Replacements in a minibinder against ribose 5-phosphate isomerase B

Target, bacterial ribose 5-phosphate isomerase B: MRVLVASDHGGFELKQLLVTRLHGLGHEVIDLGTHGQAPVDYPDFAHALAARLLAGDGERGVLACGTGIGVSIAANRHPGVRAALCHDALTAEMARRHNDANVLCLGGRTIGPAVALQALEIFLATPFDGGRHAGRVAAIEPKGESK

Starting minibinder: MSKGKKGKKKEAKLRILFEKSEVYYAIMSPLQEEQGPYDVALVKIQRLKRDEGLDLDKEEKEALRQIKELKKKVEAVRKERNKVKAEYKRVKAQ

Modelled complex:
Amino acid sequence: MRVLVASDHGGFELKQLLVTRLHGLGHEVIDLGTHGQAPVDYPDFAHALAARLLAGDGERGVLACGTGIGVSIAANRHPGVRAALCHDALTAEMARRHNDANVLCLGGRTIGPAVALQALEIFLATPFDGGRHAGRVAAIEPKGESK
Amino acid sequence: MSKGKKGKKKEAKLRILFEKSEVYYAIMSPLQEEQGPYDVALVKIQRLKRDEGLDLDKEEKEALRQIKELKKKVEAVRKERNKVKAEYKRVKAQ
């Protein structure tokens, strides 16, 4: 699938590992940056990724920063984005199965690389369960969405 | 007997198709990385226009123009890669 990826400088090294794994799994990676260690503002990257996702340029997004918290907050400002801060296989699986999350957020300083790569693979491979969860997911939008 | 030779020919064809797909990916990847800074710049431009009232219409148009051009180049290469990936799947299923 087409996967949008972005990070600030705090998540840069993790992002490079994620990009390599995604390509190895046969995905097209759309890497929005950052592309180095120089300090950058994490909200700009979360917003750019959200915009590309909502425009249909990718099916999923992956955001990394130091803790993943800031990028998740920024990404979730966009209606239709459901960014999930995950820290293990279980949170990644449930984010997909129950919450129909379309963006995975990871913390490069808070989880080890093996845990992050496992969460990535589970997030991309796990379908949404639908059923009783669909109505709950639809209610996430505070203004509601027209059908 | 025939499995060995047909199997080696099939494996060689699959390997060639995989390598072609990798060439297209290597062409696409730098173009997408070139686009990223314009995507981020556009976010900053729109925020400054909204929040500070700056007149950045020319800068916004230029960022959008660059994004459009780069997306076009990526899409052209993606179409060629998709043909190769479809052929790979067809051969593998035989």
């Amino acid at each position: 699938m087409r996967v949008l990826v972005a990070s600030d400088h705090g998540g840069f090294e993790l992002k490079q590992l994620l990009v390599t794994r995604l390509h190895g799994l046969g995905h097209e990676v759309i890497d929005l940056g950052t592309h180095g260690q120089a300090p950058v503002d994490y909200p700009d990257f979360a917003h750019a990724l959200a915009a590309r996702l909502l425009a249909g340029d990718g099916e999923r997004g992956v955001l990394a920063c130091g803790t993943g918290i800031g990028v998740s907050i920024a990404a979730n400002r966009h209606p239709g984005v459901r960014a999930a801060l995950c820290h293990d296989a279980l949170t990644a699986e449930m984010a997909r199965r129950h919450n129909d999350a379309n963006v995975l957020c990871l913390g490069g300083r808070t989880i080890g690389p093996a845990v992050a790569l496992q969460a990535l693979e589970i997030f991309l491979a796990t379908p949404f369960d639908g059923g009783r969860h669909a109505g709950r997911v639809a209610a996430i939008e505070p203004k509601g969405e027209s059908k | 007997m025939s499995k060995g030779k047909k199997g080696k020919k099939k494996e060689a064809k699959l390997r060639i198709l995989f390598e072609k797909s990798e060439v297209y990916y290597a062409i696409m990847s730098p173009l997408q990385e070139e686009q990223g800074p314009y995507d981020v710049a556009l976010v900053k431009i729109q925020r400054l226009k909204r929040d500070e009232g700056l007149d950045l219409d020319k800068e916004e148009k230029e960022a959008l123009r660059q994004i459009k051009e780069l997306k076009k180049k990526v899409e052209a290469v993606r179409k060629e890669r998709n043909k190769v990936k479809a052929e790979y799947k067809r051969v593998k299923a035989q």

All structures here were computed rather than measured, and each effect reflects how a prediction model scored the interface.

1. K3→F + I16→E + A63→V ranked higher than the starting design and became the running best. None of these binder positions had steady contact with the target before or after. Elsewhere, binder K44 lost its salt bridge to target D44. The contacts did not explain the gain.

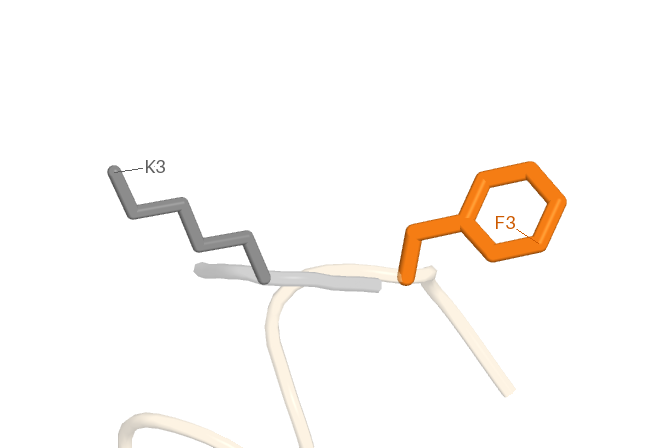
K3→F, with the old binder laid onto the new pose and no target residue near enough to draw; close-ups show old side chains gray, new ones orange and target residues blue. Here and below, any dashes link polar atoms that lie close in one sampled model; a bond that most other predictions lack is treated as absent in the text.

2. Q32→M + R81→M was far inferior to the running best by the score, and gave no reliable pose. Binder Q32 had hydrogen-bonded to target E28 and rested against I30, while binder R81 only grazed E28. Methionine could not supply that hydrogen bond, a plausible cost, although the two replacements were not separated.

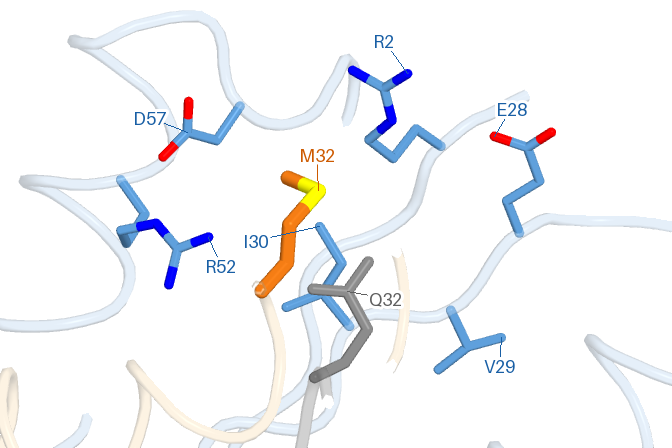
Q32→M with target R2, E28, V29, I30, R52 and D57.

3. Q35→M + R47→I + K71→R ranked far lower, and the binder could not be placed with confidence. Binder R47 and K71 had formed salt bridges to target D44 and D57, respectively, while binder Q35 brushed target R52. Arginine kept the charge at 71, but isoleucine removed it at 47, making the D44 pairing a likely casualty.

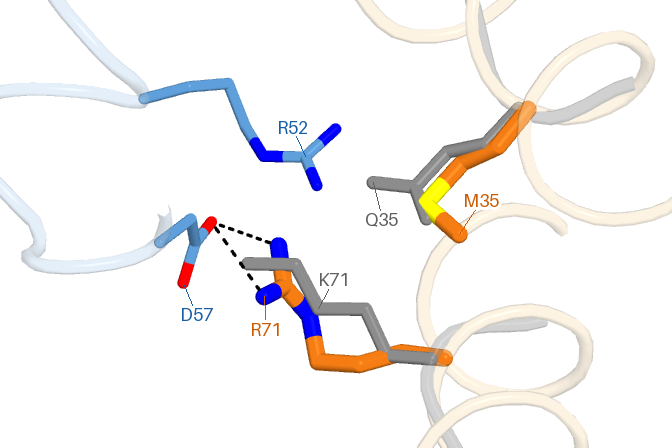
K71→R and Q35→M with target R52 and D57.

4. E33→K + N82→Q was predicted to strengthen binding, and both replacements were carried forward. Binder E33, on the first helix, had lain against target H35 with its negative charge close to target D31. Lysine packed against both and made a backbone hydrogen bond with H35. Binder position 82 had no steady contact either way, so relief of charge repulsion was the likelier explanation, though it was not tested alone.

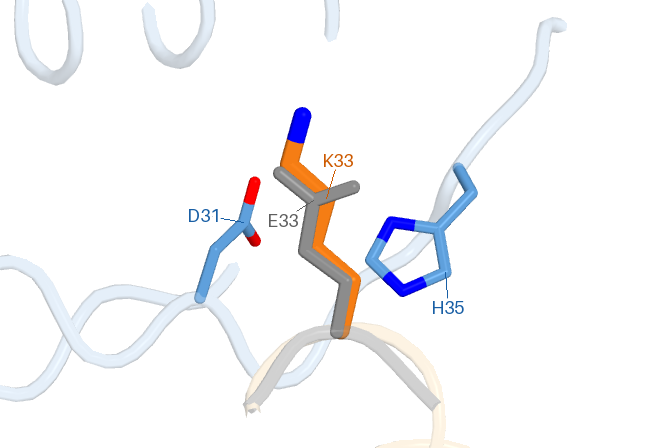
E33→K with target D31 and H35.

5. E22→N + R47→K + K71→R was predicted to weaken binding greatly. Binder E22 had hydrogen-bonded to target H23, which the shorter asparagine hardly reached. Lysine at 47 lost the salt bridge to target D44, suggesting that positive charge alone was insufficient there. Arginine at 71 kept the bridge to target D57 and stayed near the like-charged R52. Packing on target E28 was gained by binder Y25 and lost by binder R78.

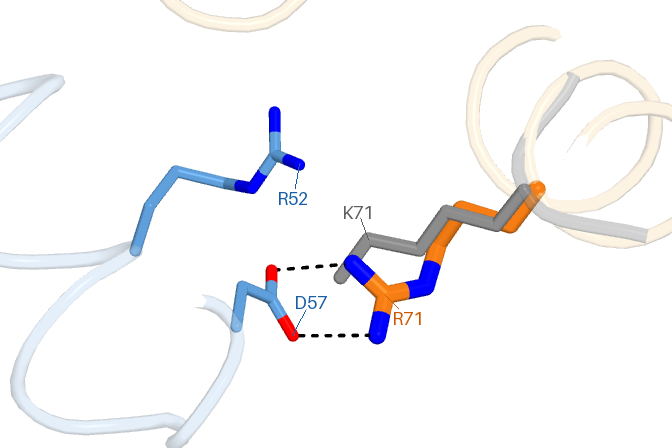
K71→R with target R52 and D57.

6. K33→N + Q35→G + R47→Y ranked far below the running best, with no dependable pose. The variant replaced the lysine lying against target D31 and H35 and the arginine paired with target D44. Glycine at binder position 35, where glutamine had only skimmed target R52, may also have loosened the first helix.

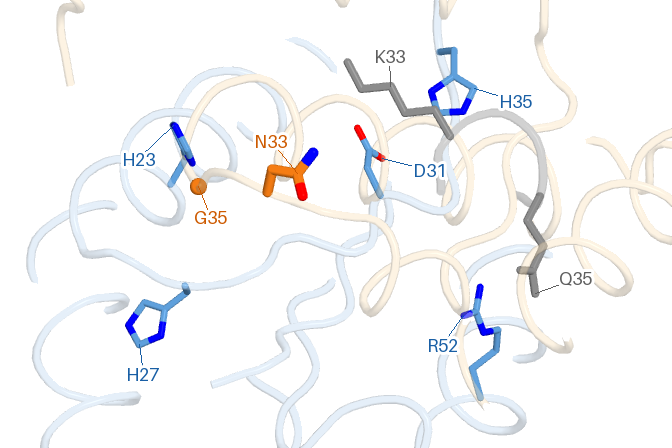
K33→N and Q35→G, laid onto the earlier design's pose, with target H23, H27, D31, H35 and R52.

7. Q32→Y + K71→L was greatly inferior by the score. Tyrosine kept glutamine's hydrogen bond to target E28 and contact with I30, and added packing on E28. That target residue also gained contact with binder Y25 and a salt bridge to binder R81. Leucine, on the second helix, only grazed target R52 and gave up the salt bridge to D57. That loss may have outweighed the additions, although a cost from tyrosine's bulk was not excluded.

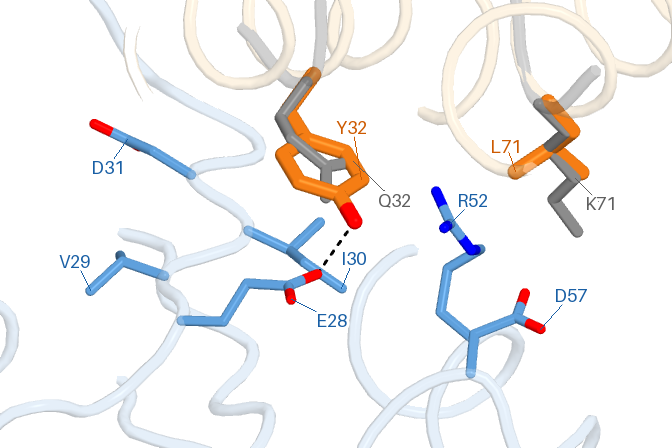
Q32→Y and K71→L with target E28, V29, I30, D31, R52 and D57.

8. V43→S + R78→W + K85→S ranked much lower and left the pose uncertain. Binder V43 had packed against target H47 and A48, a contact less suited to small, polar serine. Binder R78 had lain against target R2 and E28, forming a salt bridge with E28 that tryptophan could not reproduce. Binder K85 had only brushed target G26, so the other two replacements were the stronger suspects.

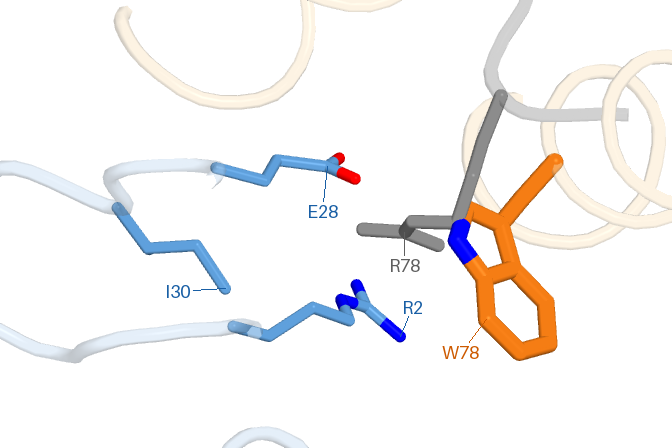
R78→W with target R2, E28 and I30.

9. Y25→T + Q32→N + G36→Y was predicted to weaken binding sharply, and no trustworthy pose emerged. Threonine removed the binder ring that had rested on target H23, and asparagine shortened the amide that had reached target E28. Binder G36 had just touched target L32, where a tyrosine may have lacked room.

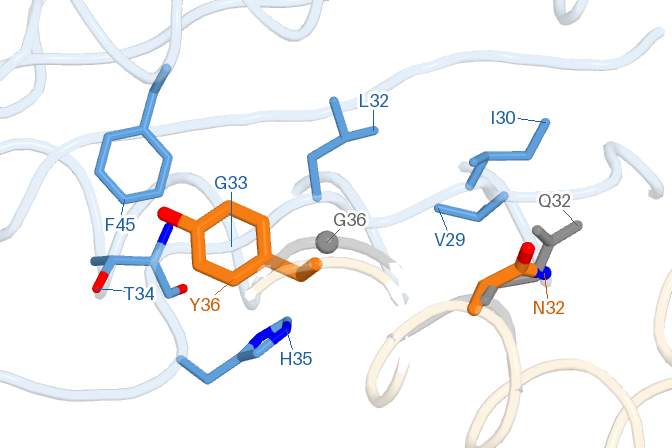
Q32→N and G36→Y, laid onto the earlier design's pose, with target V29, I30, L32, G33, T34, H35 and F45.

10. D39→E + K44→M + R78→L was far inferior by the score, without a convincing pose. Binder D39 had packed against target R52 and formed a salt bridge with it, and glutamate kept the charge on a longer side chain. The other replacements put hydrophobic groups where the binder had met target D44 and E28, probably a poor match for those acids.

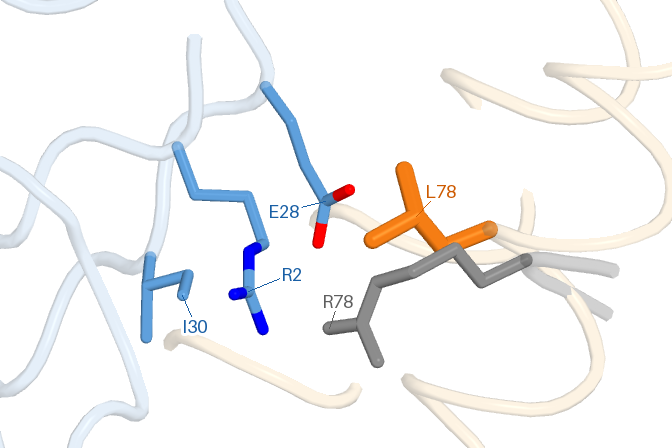
R78→L, laid onto the earlier design's pose, with target R2, E28 and I30.

11. Q35→T + K44→W ranked lower than the running best. Threonine turned a glancing contact with target R52 into a hydrogen bond, and tryptophan kept lysine's packing on target D44 while adding a hydrogen bond. Binder V40 gained contact with target D44 and binder K71 with target R52, while binder R78 stopped packing on target E28. These mostly added contacts did not account for the decline.

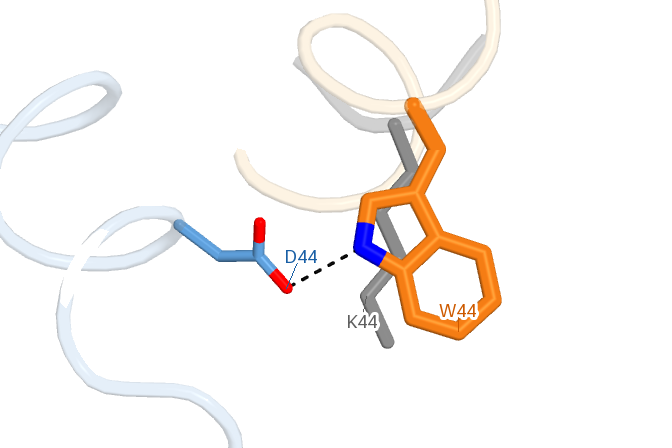
K44→W with target D44.

12. Y24→L + A26→G + Q46→R was superior by the score and became the running best. All three positions lay on the binder's first helix, with no steady target contact before or after. An indirect effect on helix shape was possible, but the contacts offered no explanation.

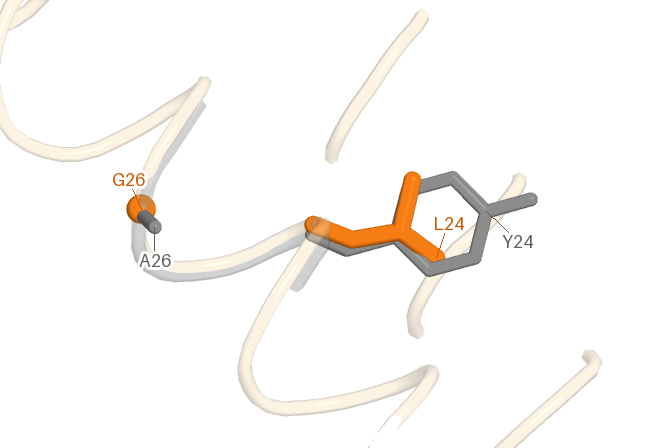
Y24→L and A26→G, with no target residue near enough to draw.

13. L14→I + Q32→D + D39→E was predicted to weaken binding substantially. Aspartate at 32 kept contact with target I30 but traded the hydrogen bond to target E28 for a nearby like charge, the most evident cost. Glutamate at 39 preserved the packing and salt bridge with target R52, and position 14 stayed off the interface. Binder Y25 lost a hydrogen bond that it made to the backbone of target V29 in the running best. Binder V40 gained packing on target D44, and binder R47 a salt bridge to target D41.

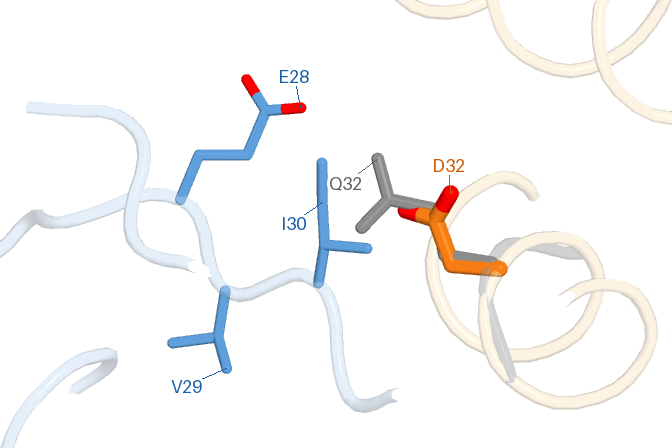
Q32→D with target E28, V29 and I30.

14. Y25→M + Q32→A + K33→W ranked far lower, and its placement was unreliable. Binder Y25 had packed against target H23 and E28 and hydrogen-bonded to the V29 backbone. Methionine and alanine lacked the groups that had bonded to V29 and E28, while tryptophan replaced the lysine beside target D31 and H35. Stripping polar partners from this stretch of the target probably contributed.

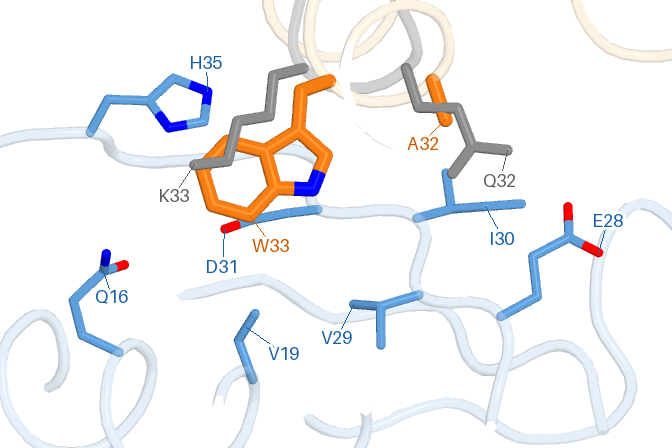
K33→W and Q32→A with target Q16, V19, E28, V29, I30, D31 and H35.

15. Y25→N + G36→L + R78→H was much inferior by the score and yielded no credible pose. Asparagine lacked the ring that had lain against target H23 and E28, and leucine added bulk near target L32. Histidine, shorter than arginine and mostly uncharged, was unlikely to maintain the salt bridge to target E28.

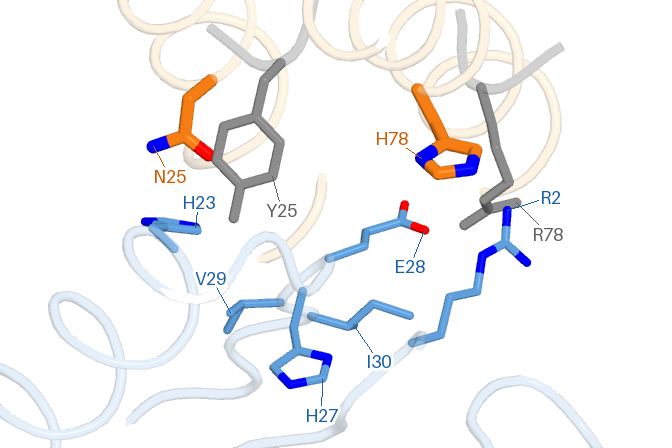
R78→H and Y25→N with target R2, H23, H27, E28, V29 and I30.

16. E22→Q + Y25→N ranked about level with the running best, which was retained. Glutamine still hydrogen-bonded to target H23, now through that residue's backbone. Asparagine kept contact with H23, lost contact with target E28, and bonded to the backbone of target H27 instead of V29. Binder D39 gained packing on target L32, binder R81 bonded to the backbone of target G26, and binder R78 lost packing on E28. The ring at 25 thus appeared dispensable here, pointing to G36→L or R78→H as the likelier problem in variant 15.

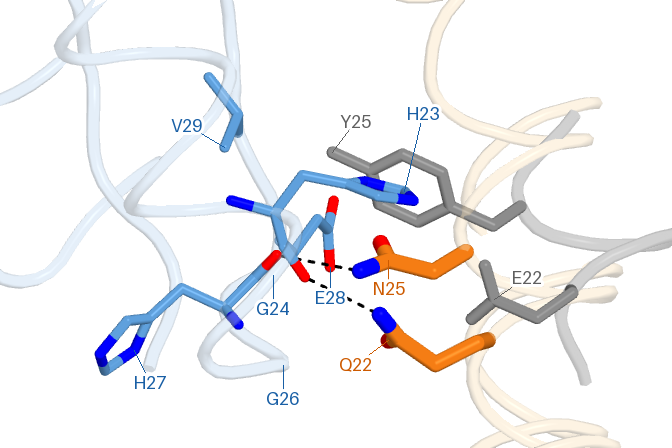
Y25→N and E22→Q with target H23, G24, G26, H27, E28 and V29.

17. Y25→K + K71→W + R78→N was predicted to weaken binding greatly, with no secure pose. Lysine replaced the tyrosine that had met target H23, E28 and V29. The other replacements removed the second helix's positive partners for target D57 and E28, a plausible reason for the decline.

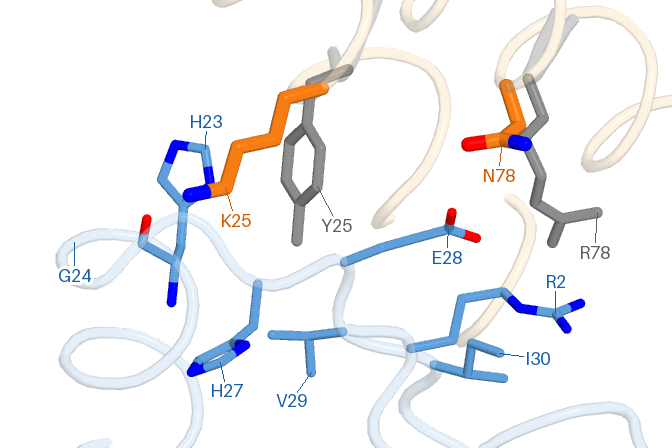
R78→N and Y25→K, laid onto the earlier design's pose, with target R2, H23, G24, H27, E28, V29 and I30.

The overall best was variant 12, which ranked far above the start and had a confidently predicted interface. It carried K3→F + I16→E + Y24→L + A26→G + E33→K + Q46→R + A63→V + N82→Q.

Final sequence: MSFGKKGKKKEAKLRELFEKSEVLYGIMSPLQKEQGPYDVALVKIRRLKRDEGLDLDKEEKEVLRQIKELKKKVEAVRKERQKVKAEYKRVKAQ

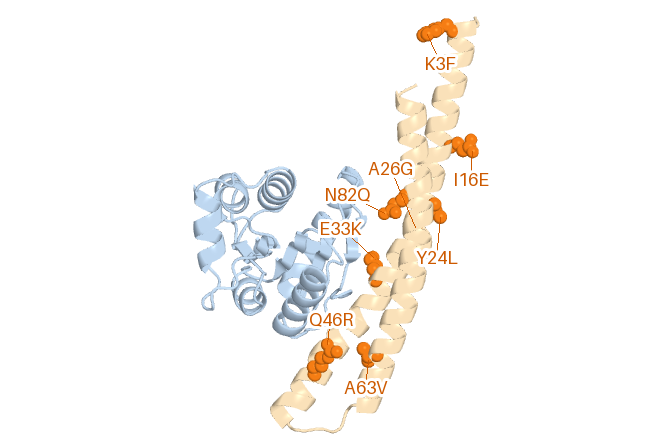
The final complex, with the target pale blue, the binder pale orange and side chains that differ from the start as orange spheres.

Every variant combined replacements, so preferences at single positions remained inferences. The predictions favored positive binder side chains facing the target's acids: R47 at D44, K71 at D57, R78 at E28 and K33 beside D31. They also favored keeping binder Q32, a neutral hydrogen-bond donor reaching target E28 over I30, and an acid at binder position 39 against target R52.

The best design's packing came largely from the first helix, with binder M28 on target E28, P37 on H35, V40 on F45, V43 on H47 and A48, and K44 on D44. Of these, positions 28, 37 and 40 were never varied. Near target H23, the predictions accepted either E22 with Y25 or Q22 with N25, both pairs able to form hydrogen bonds.

The predictions argued against acids at binder positions 32 and 33, bulk at 36, a small polar residue at 43, and removing the positive charge at 44, 47, 71 or 78. Even lysine at 47 failed to keep the modelled salt bridge, and extra contacts alone did not ensure a higher rank.